Editing a nanobody against 7,8-dihydroneopterin aldolase

The nanobody covered a patch of helices and adjoining loops on 7,8-dihydroneopterin aldolase from a Gammaproteobacteria bacterium. This surface was largely acidic, with a few basic and hydrophobic side chains among the carboxylates. All structures and binding effects described here were computed, and none was measured.

Target sequence: MDTIFIKGIRCQCIIGVYPWEQATTQTLVLDLECAADFSKAAQSDDLNDALDYQKITERIVEHAEASRVKLIETLITQLADILEQEFELNWLRLSLDKGAILQQAKHVGLIIERGSR

Starting nanobody: QVQLVESGGGVVQPGRSLRLSCAASGSTSRIYVTGWYRQAPGKQRELVASIYILDGYANYADSVKGRFTISRDNSKNTMYLQMNSLKPEDTAVYYCYAEEAYKGGRFSSEEDQYWGQGTQVTVSS

Here is the predicted structure of the unmutated complex.
């Protein structure tokens, strides 16, 4: 069961419940893992049989940077829906890291999983 | 199969407006993005505007930003392009297009794309 990943996707997002959060961008970092069947691409050496990493990344950034939702739960759920429906991925795991927003924690974030491996 | 039918083209004076419509029929459940391309005589077909079905995110060519607005009525499977402040350089055949979801995240192919027959827009005095 092979996995493809795109990690460290940086998005400049307006997100949060406080007025100052809605007035400035915050950097969110997203990591995507998805199940992939490499066998056809590996045998054909044909780009059309491979995952389109660039389009997936661009779509994530487009949605996230245009978003004005308040909760990271809302945003990561919307992104998972987009990835599942627009790219028809059989399994995905998406993490969203909001960074150090608490005095006692270096990172706060969410992980969402869709589909089955 | 998806069928796309454009309407609303015509001849108008500069500075006026037109609204193009594109009705989609057939098996549309896998369409994730729809939009408009245009082709002027002797030029390559170019993207004018597109809209994603799921979140409504819209893209526009620089040449039409602020003048054109793309929108969609999900209940009627119909997409619209409102074209304001038309210029002679907007003269072209306008094509509605739609694209199906990428199977397993792979690159799209011509088999995943659907095109209308086109509608002429002519902006001249």
């Amino acid at each position: 069961m092979d996995t493809i990943f795109i990690k460290g996707i940086r998005c400049q997002c307006i997100i949060g419940v406080y007025p100052w959060e809605q007035a400035t961008t915050q950097t969110l970092v997203l990591d995507l893992e998805c199940a992939a069947d490499f066998s056809k691409a590996a045998q054909s050496d044909d780009l059309n049989d491979a995952l389109d990493y660039q389009k997936i990344t661009e779509r994530i950034v487009e949605h996230a940077e245009a978003s004005r939702v308040k909760l990271i739960e809302t945003l990561i759920t919307q992104l998972a829906d987009i990835l599942e429906q627009e790219f028809e991925l059989n399994w995905l795991r998406l993490s969203l890291d909001k960074g150090a927003i608490l005095q006692q924690a270096k990172h706060v974030g969410l992980i969402i999983e869709r589909g089955s491996r | 199969q998806v069928q796309l039918v454009e309407s609303g083209g015509g001849v108008v004076q500069p500075g006026r407006s037109l609204r193009l419509s594109c009705a989609a029929s057939g098996s549309t459940s896998r369409i994730y993005v729809t939009g408009w391309y245009r082709q002027a005589p002797g030029k390559q077909r170019e993207l004018v505007a597109s809209i994603y079905i799921l979140d409504g995110y819209a893209n526009y060519a620089d040449s039409v930003k602020g003048r054109f607005t793309i929108s969609r009525d999900n209940s009627k499977n119909t997409m619209y392009l409102q074209m304001n402040s038309l210029k002679p350089e907007d003269t072209a055949v306008y094509y509605c297009y739609a694209e199906e979801a990428y199977k397993g995240g792979r690159f799209s192919s011509e088999e995943d794309q659907y095109w209308g027959q086109g509608t002429q827009v002519t902006v001249s005095s």

Residues were numbered sequentially along each chain, not by an antibody scheme. The binder's CDR1 lay against target Glu86 and Glu88, its CDR2 across the helices bearing Arg59, His63 and Ile82, and its CDR3 between Phe87 and the stretch from Leu47 to Lys55. Each candidate carried edits to the binder and was compared with the baseline, the best design up to that point.

With Tyr52→Pro in CDR2 and Gly104→Phe in CDR3, binding was likely to be far poorer. Tyr52 had rested against target Arg59, and Gly104 had shared a backbone hydrogen bond with target Phe87. The candidate could not be placed reliably, so neither edit could be singled out.

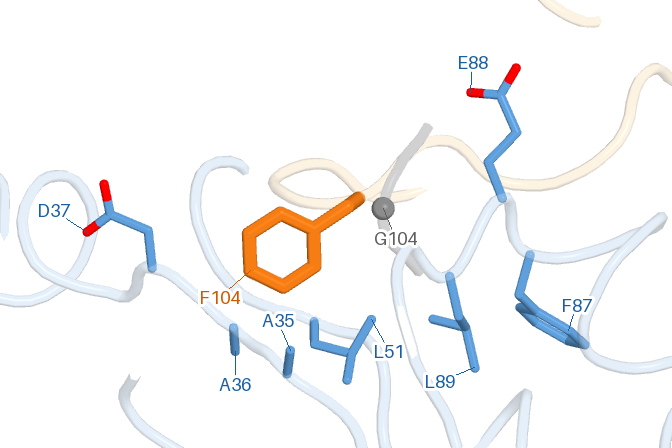
Gly104→Phe near target Leu51, Phe87 and Glu88, with the old side chain gray, the new one orange and target residues blue. These views use one predicted model apiece and draw its polar contacts as dashes; the description keeps to bonds found in a majority of the models.

For this binder, Arg30→Trp in CDR1 with Asp55→Thr in CDR2 was predicted to hinder binding severely. Arg30 had formed a salt bridge with target Glu88, while Asp55 had paired with target Arg59 and hydrogen-bonded to His63. No dependable pose emerged, plausibly because two complementary charges had been removed together.

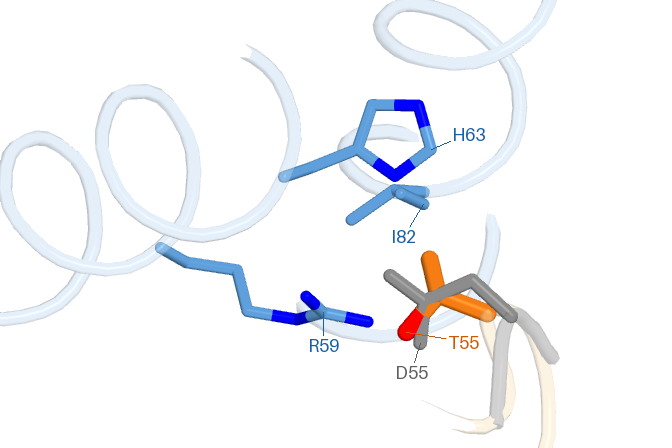
Asp55→Thr, laid onto the baseline pose, near target Arg59, His63 and Ile82.

The variant with Leu54→His in CDR2 and Gly104→Ile bound much less strongly than the baseline in the model. Leu54 had nestled against target Asp81, Ile82 and Gln85. The new placement was uncertain, but a polar ring may have suited Ile82 poorly, and branching at position 104 may have strained the loop.

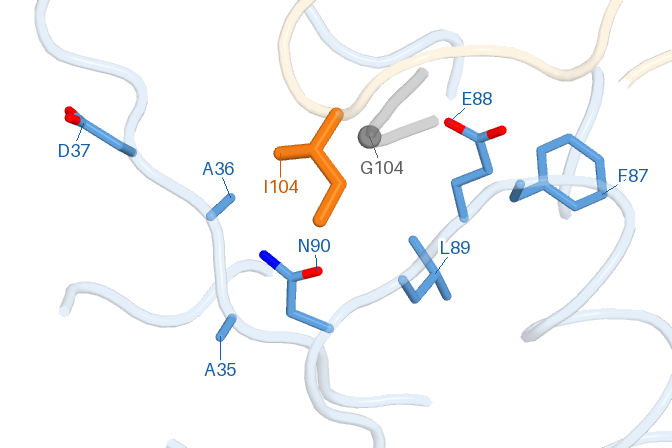
Gly104→Ile near target Asp37, Phe87, Glu88 and Leu89.

Per the model, Gly104→Lys with Phe107→Tyr, both in CDR3, probably left recognition of the target about the same. Tyr107 lay against target Leu47 and Asp52, as phenylalanine had. Lys104 only grazed target Glu88, and the backbone hydrogen bonds of binder positions 104 and 105 disappeared, while binder Asp55 gained contact with target Ile82. Glycine thus seemed not to be strictly required at 104. The baseline was kept.

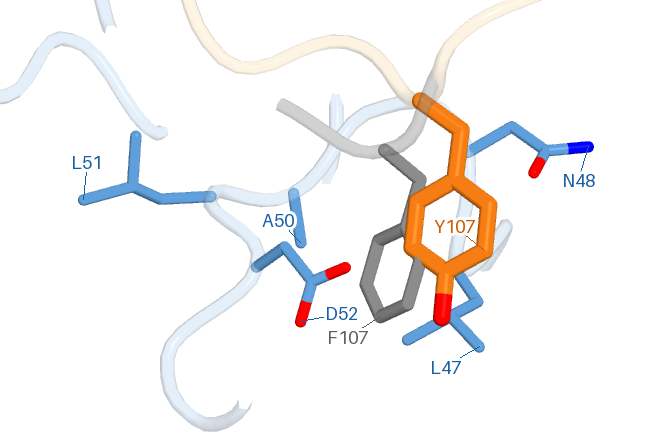
Phe107→Tyr near target Leu47, Leu51 and Asp52.

When Tyr102→Pro in CDR3 and Phe107→Tyr went in, the baseline was predicted to be outperformed. Tyr102 had hydrogen-bonded to target Lys55 and the Glu86 backbone and leaned on Phe87, whereas proline merely brushed target residues 86 to 88. However, Tyr107 added target Leu51 to its contacts, binder Ser108 hydrogen-bonded to Lys55, and binder Tyr52 reached Glu86. Proline may have steadied a useful loop shape, though its effect was not isolated. Both edits were carried forward.

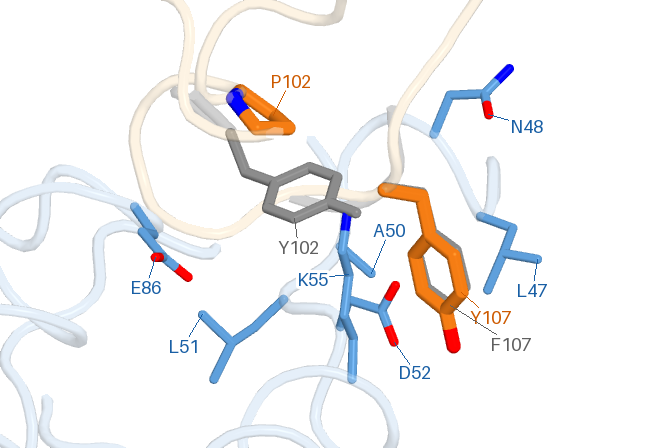
Tyr102→Pro and Phe107→Tyr near target Leu47, Leu51, Asp52, Lys55 and Glu86.

For the variant with Arg106→Ile and Tyr107→Pro in CDR3, predicted binding improved. Arg106 had only skimmed the target, whereas isoleucine settled against target Asp49 and Ala50. Pro107 gave up target Leu47 and Leu51, kept Asp52 and gained Asn48, and the bond from binder Ser108 to Lys55 was lost. A compact, stiffer loop may have fitted this edge better. Both edits entered the baseline.

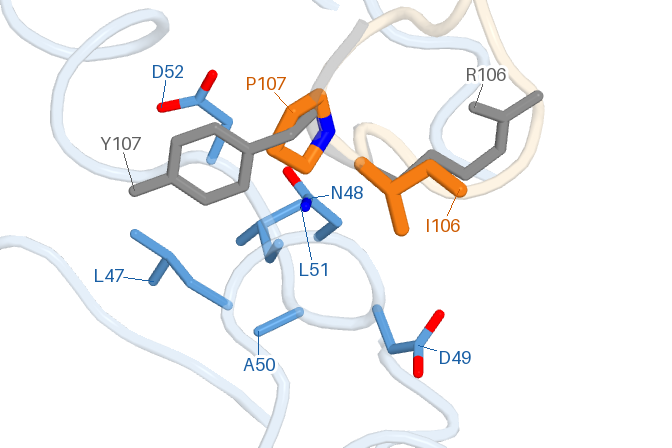
Arg106→Ile and Tyr107→Pro near target Asn48, Asp49, Ala50 and Asp52.

With Tyr52→Leu and the CDR3 edit Ala101→Gly, binding was expected to be much poorer. Tyr52 had spanned target Arg59 and Glu86, and Ala101 had sat against Glu86 and Glu88. The model found no convincing pose. Losing the aromatic face and the methyl group may have left the middle of the interface underfilled.

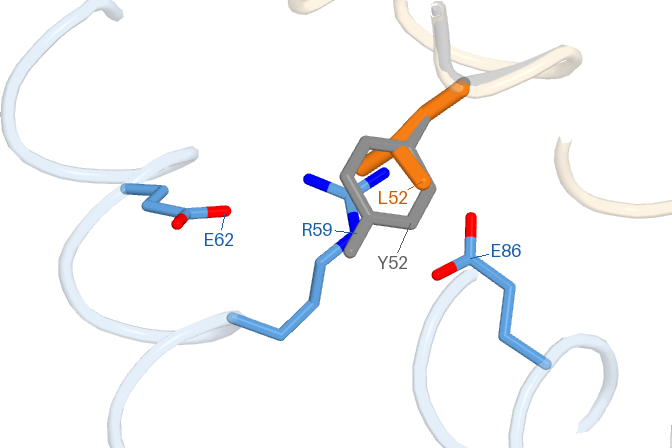
Tyr52→Leu, laid onto the baseline pose, near target Arg59, Glu62 and Glu86.

Tyr32→Ser in CDR1 together with Leu54→Phe greatly hindered computed binding. Tyr32 had by then been hydrogen-bonding to target Lys55 and resting on Glu86, but serine scarcely reached Glu86. Phe54 met the same target residues as leucine. New contacts from binder Pro102 and Gly104 around target Phe87 did not compensate, which suggested that position 32 needed reach, that 54 was crowded, or both.

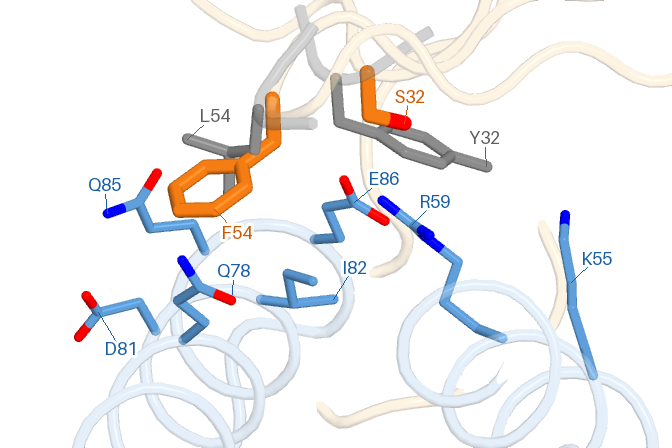
Tyr32→Ser and Leu54→Phe near target Lys55, Asp81, Ile82, Gln85 and Glu86.

The variant with Gly105→Tyr and Ile106→Trp in CDR3 was predicted to bind far less strongly than the baseline. Gly105 had made backbone hydrogen bonds with target Asp52 and Phe87, and tyrosine traded both for contact with Ala36. Trp106 stayed on target Asp49 and Ala50, but binder Glu99 lost a salt bridge to Lys55 and Pro107 left Asn48. The added bulk probably displaced the loop.

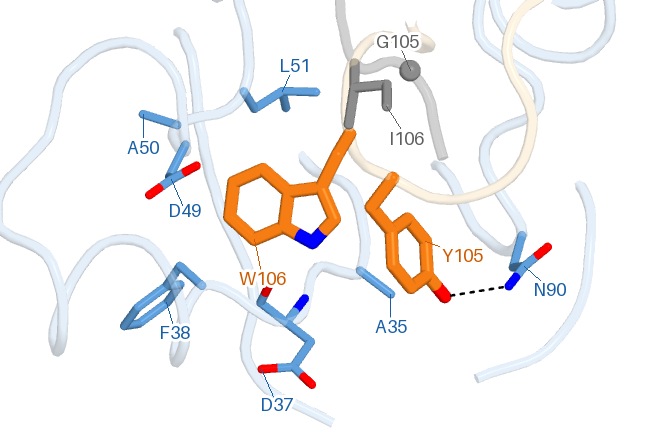
Gly105→Tyr and Ile106→Trp, with the old binder laid onto the new pose, near target Asp37, Asp49, Ala50 and Leu51.

Per the model, Tyr32→Arg with Ile106→Arg probably enhanced recognition of the target. Arg32 let go of target Lys55 but stayed against Glu86 and hydrogen-bonded to its backbone. Arg106, the starting residue restored, gave up target Ala50 but lay on Asp49 and bonded to its backbone. Long, positive hydrogen-bond donors plausibly suited these acidic spots, even though binder Glu99 lost its salt bridge to Lys55. This candidate became the baseline.

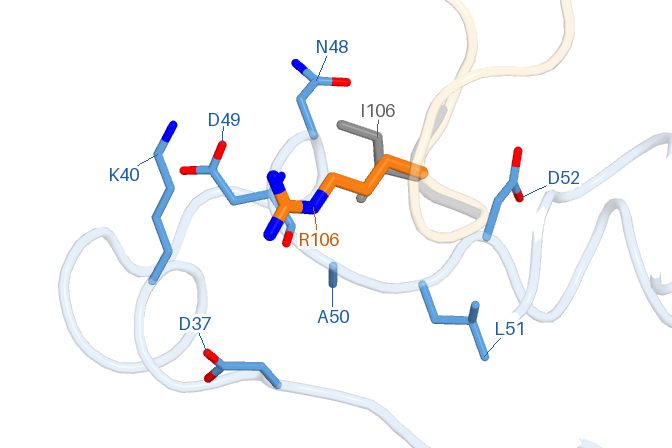
Ile106→Arg near target Asn48, Asp49, Ala50 and Asp52.

When Arg30→Lys and Gly104→Trp went in, the baseline remained the better predicted binder. Lysine preserved the salt bridge with target Glu88. Gly104 had lightly touched target Leu51, Phe87 and Glu88, whereas tryptophan lay against Asn90. The large ring may have fitted poorly, but the contacts did not clearly explain the decline.

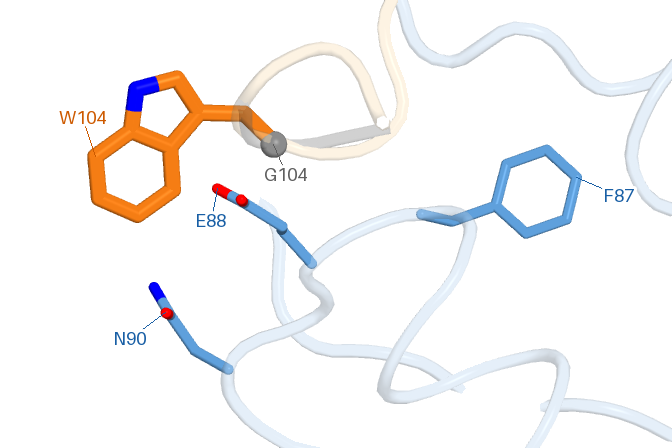
Gly104→Trp near target Phe87, Glu88 and Asn90.

For the variant with Tyr52→Lys and Tyr57→Arg in CDR2, predicted binding deteriorated sharply. Tyr52 had hydrogen-bonded to target Lys55 while touching Arg59 and Glu86, and Tyr57 had covered Glu62 and Ala66. No trustworthy pose remained. Two flat rings had been lost, and added positive charge near target Lys55 and Arg59 may also have hurt.

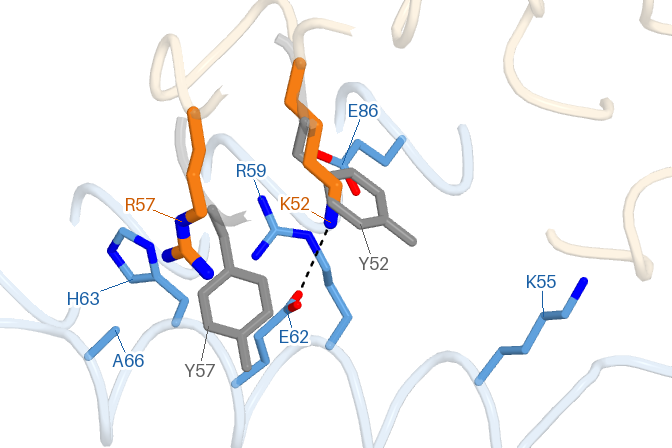
Tyr52→Lys and Tyr57→Arg near target Lys55, Arg59, Glu62, Ala66 and Glu86.

With Gly105→Glu and Pro107→Phe, binding was likely to be far poorer. Phe107 spread over target Leu47, Asn48, Ala50, Leu51 and Asp52 and bonded to the Ala50 backbone. Glu105, however, exchanged glycine's backbone bonds to target Asp52 and Phe87 for one to Leu51. As with tyrosine, a side chain at 105 appeared to shift the loop, and this one also brought negative charge to an acidic surface.

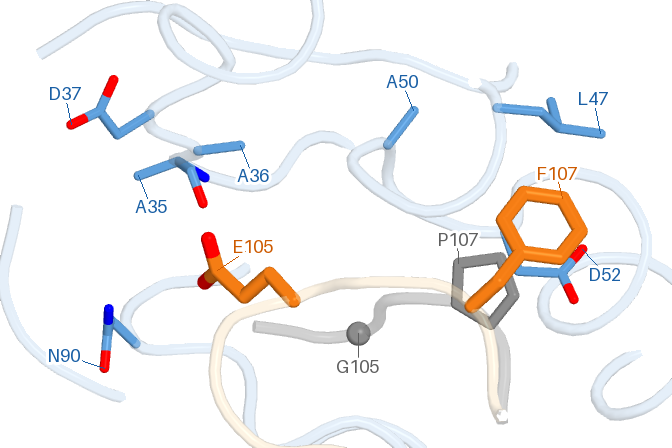
Gly105→Glu and Pro107→Phe near target Asp37, Leu47, Ala50 and Asp52.

Tyr57→Arg combined with Pro107→Ala hindered modelled binding badly. Arg57 made only glancing contact with target Arg59, Glu62 and Ala66, and Ala107 kept Asp52 but lost Asn48. Binder Leu54 gained target Asp81, while Asp55 slipped off Ile82. Packing seemed to have loosened at both ends of the interface.

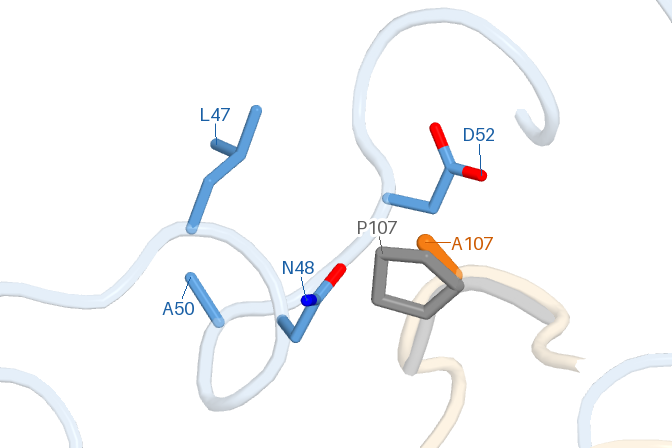
Pro107→Ala near target Leu47, Asn48, Ala50 and Asp52.

The variant with Asp55→Lys and Pro102→Val bound far less strongly than the baseline in the prediction. Asp55 had engaged target Arg59, His63 and Ile82, despite lying near the like-charged Glu86, while Pro102 had made little contact. The pose was no longer reliable. Reversing the charge beside Arg59 was a plausible cause, as was relaxing the loop.

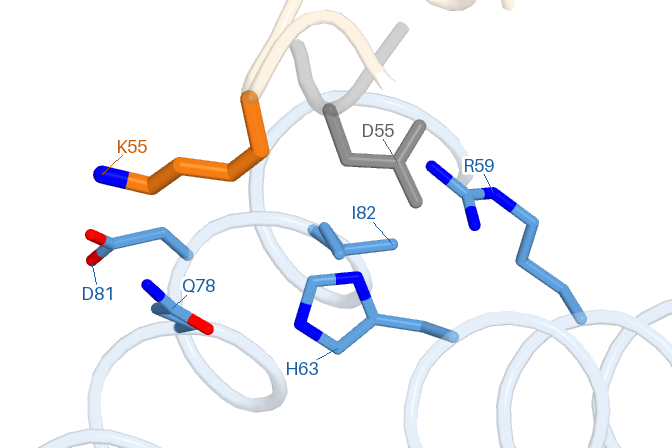
Asp55→Lys near target Arg59, His63, Asp81 and Ile82.

The best design overall was the baseline established by Tyr32→Arg and Ile106→Arg. It differed from the start by Tyr32→Arg, Tyr102→Pro and Phe107→Pro, and was predicted to bind far better, with a confidently modelled interface.

Final nanobody: QVQLVESGGGVVQPGRSLRLSCAASGSTSRIRVTGWYRQAPGKQRELVASIYILDGYANYADSVKGRFTISRDNSKNTMYLQMNSLKPEDTAVYYCYAEEAPKGGRPSSEEDQYWGQGTQVTVSS

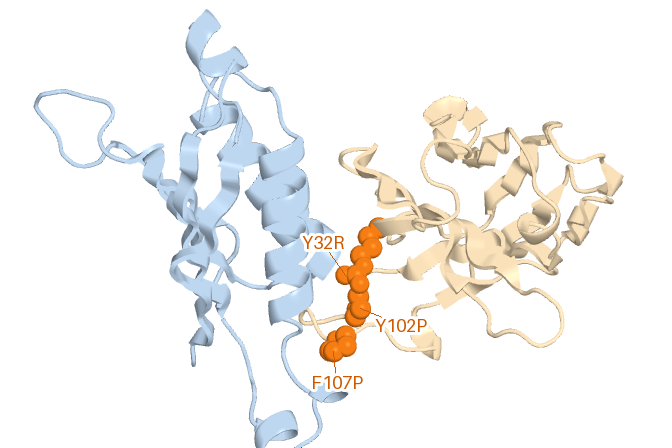
The final complex, with the target pale blue, the binder pale orange and the side chains that differ from the start as orange spheres.

Because edits came in pairs, preferences at single positions remained inferences. The predictions favored long, positive side chains facing the target's acidic spots: binder Arg30 at Glu88, Arg32 at Glu86 and Arg106 at Asp49. Across the helices they favored the original CDR2, with an acid at 55 for target Arg59 and His63, an aliphatic Leu54 on Ile82, and tyrosine rings at 52 and 57. In CDR3 they favored a compact loop, with Ala101 against target Glu86 and Glu88, prolines at 102 and 107, and Gly105 making backbone bonds to Asp52 and Phe87.

The changes to avoid, by the same predictions, were bulky hydrophobic groups at 104, tyrosine or glutamate at 105, a short side chain at 32, loss of the CDR2 rings, and positive charge facing target Arg59.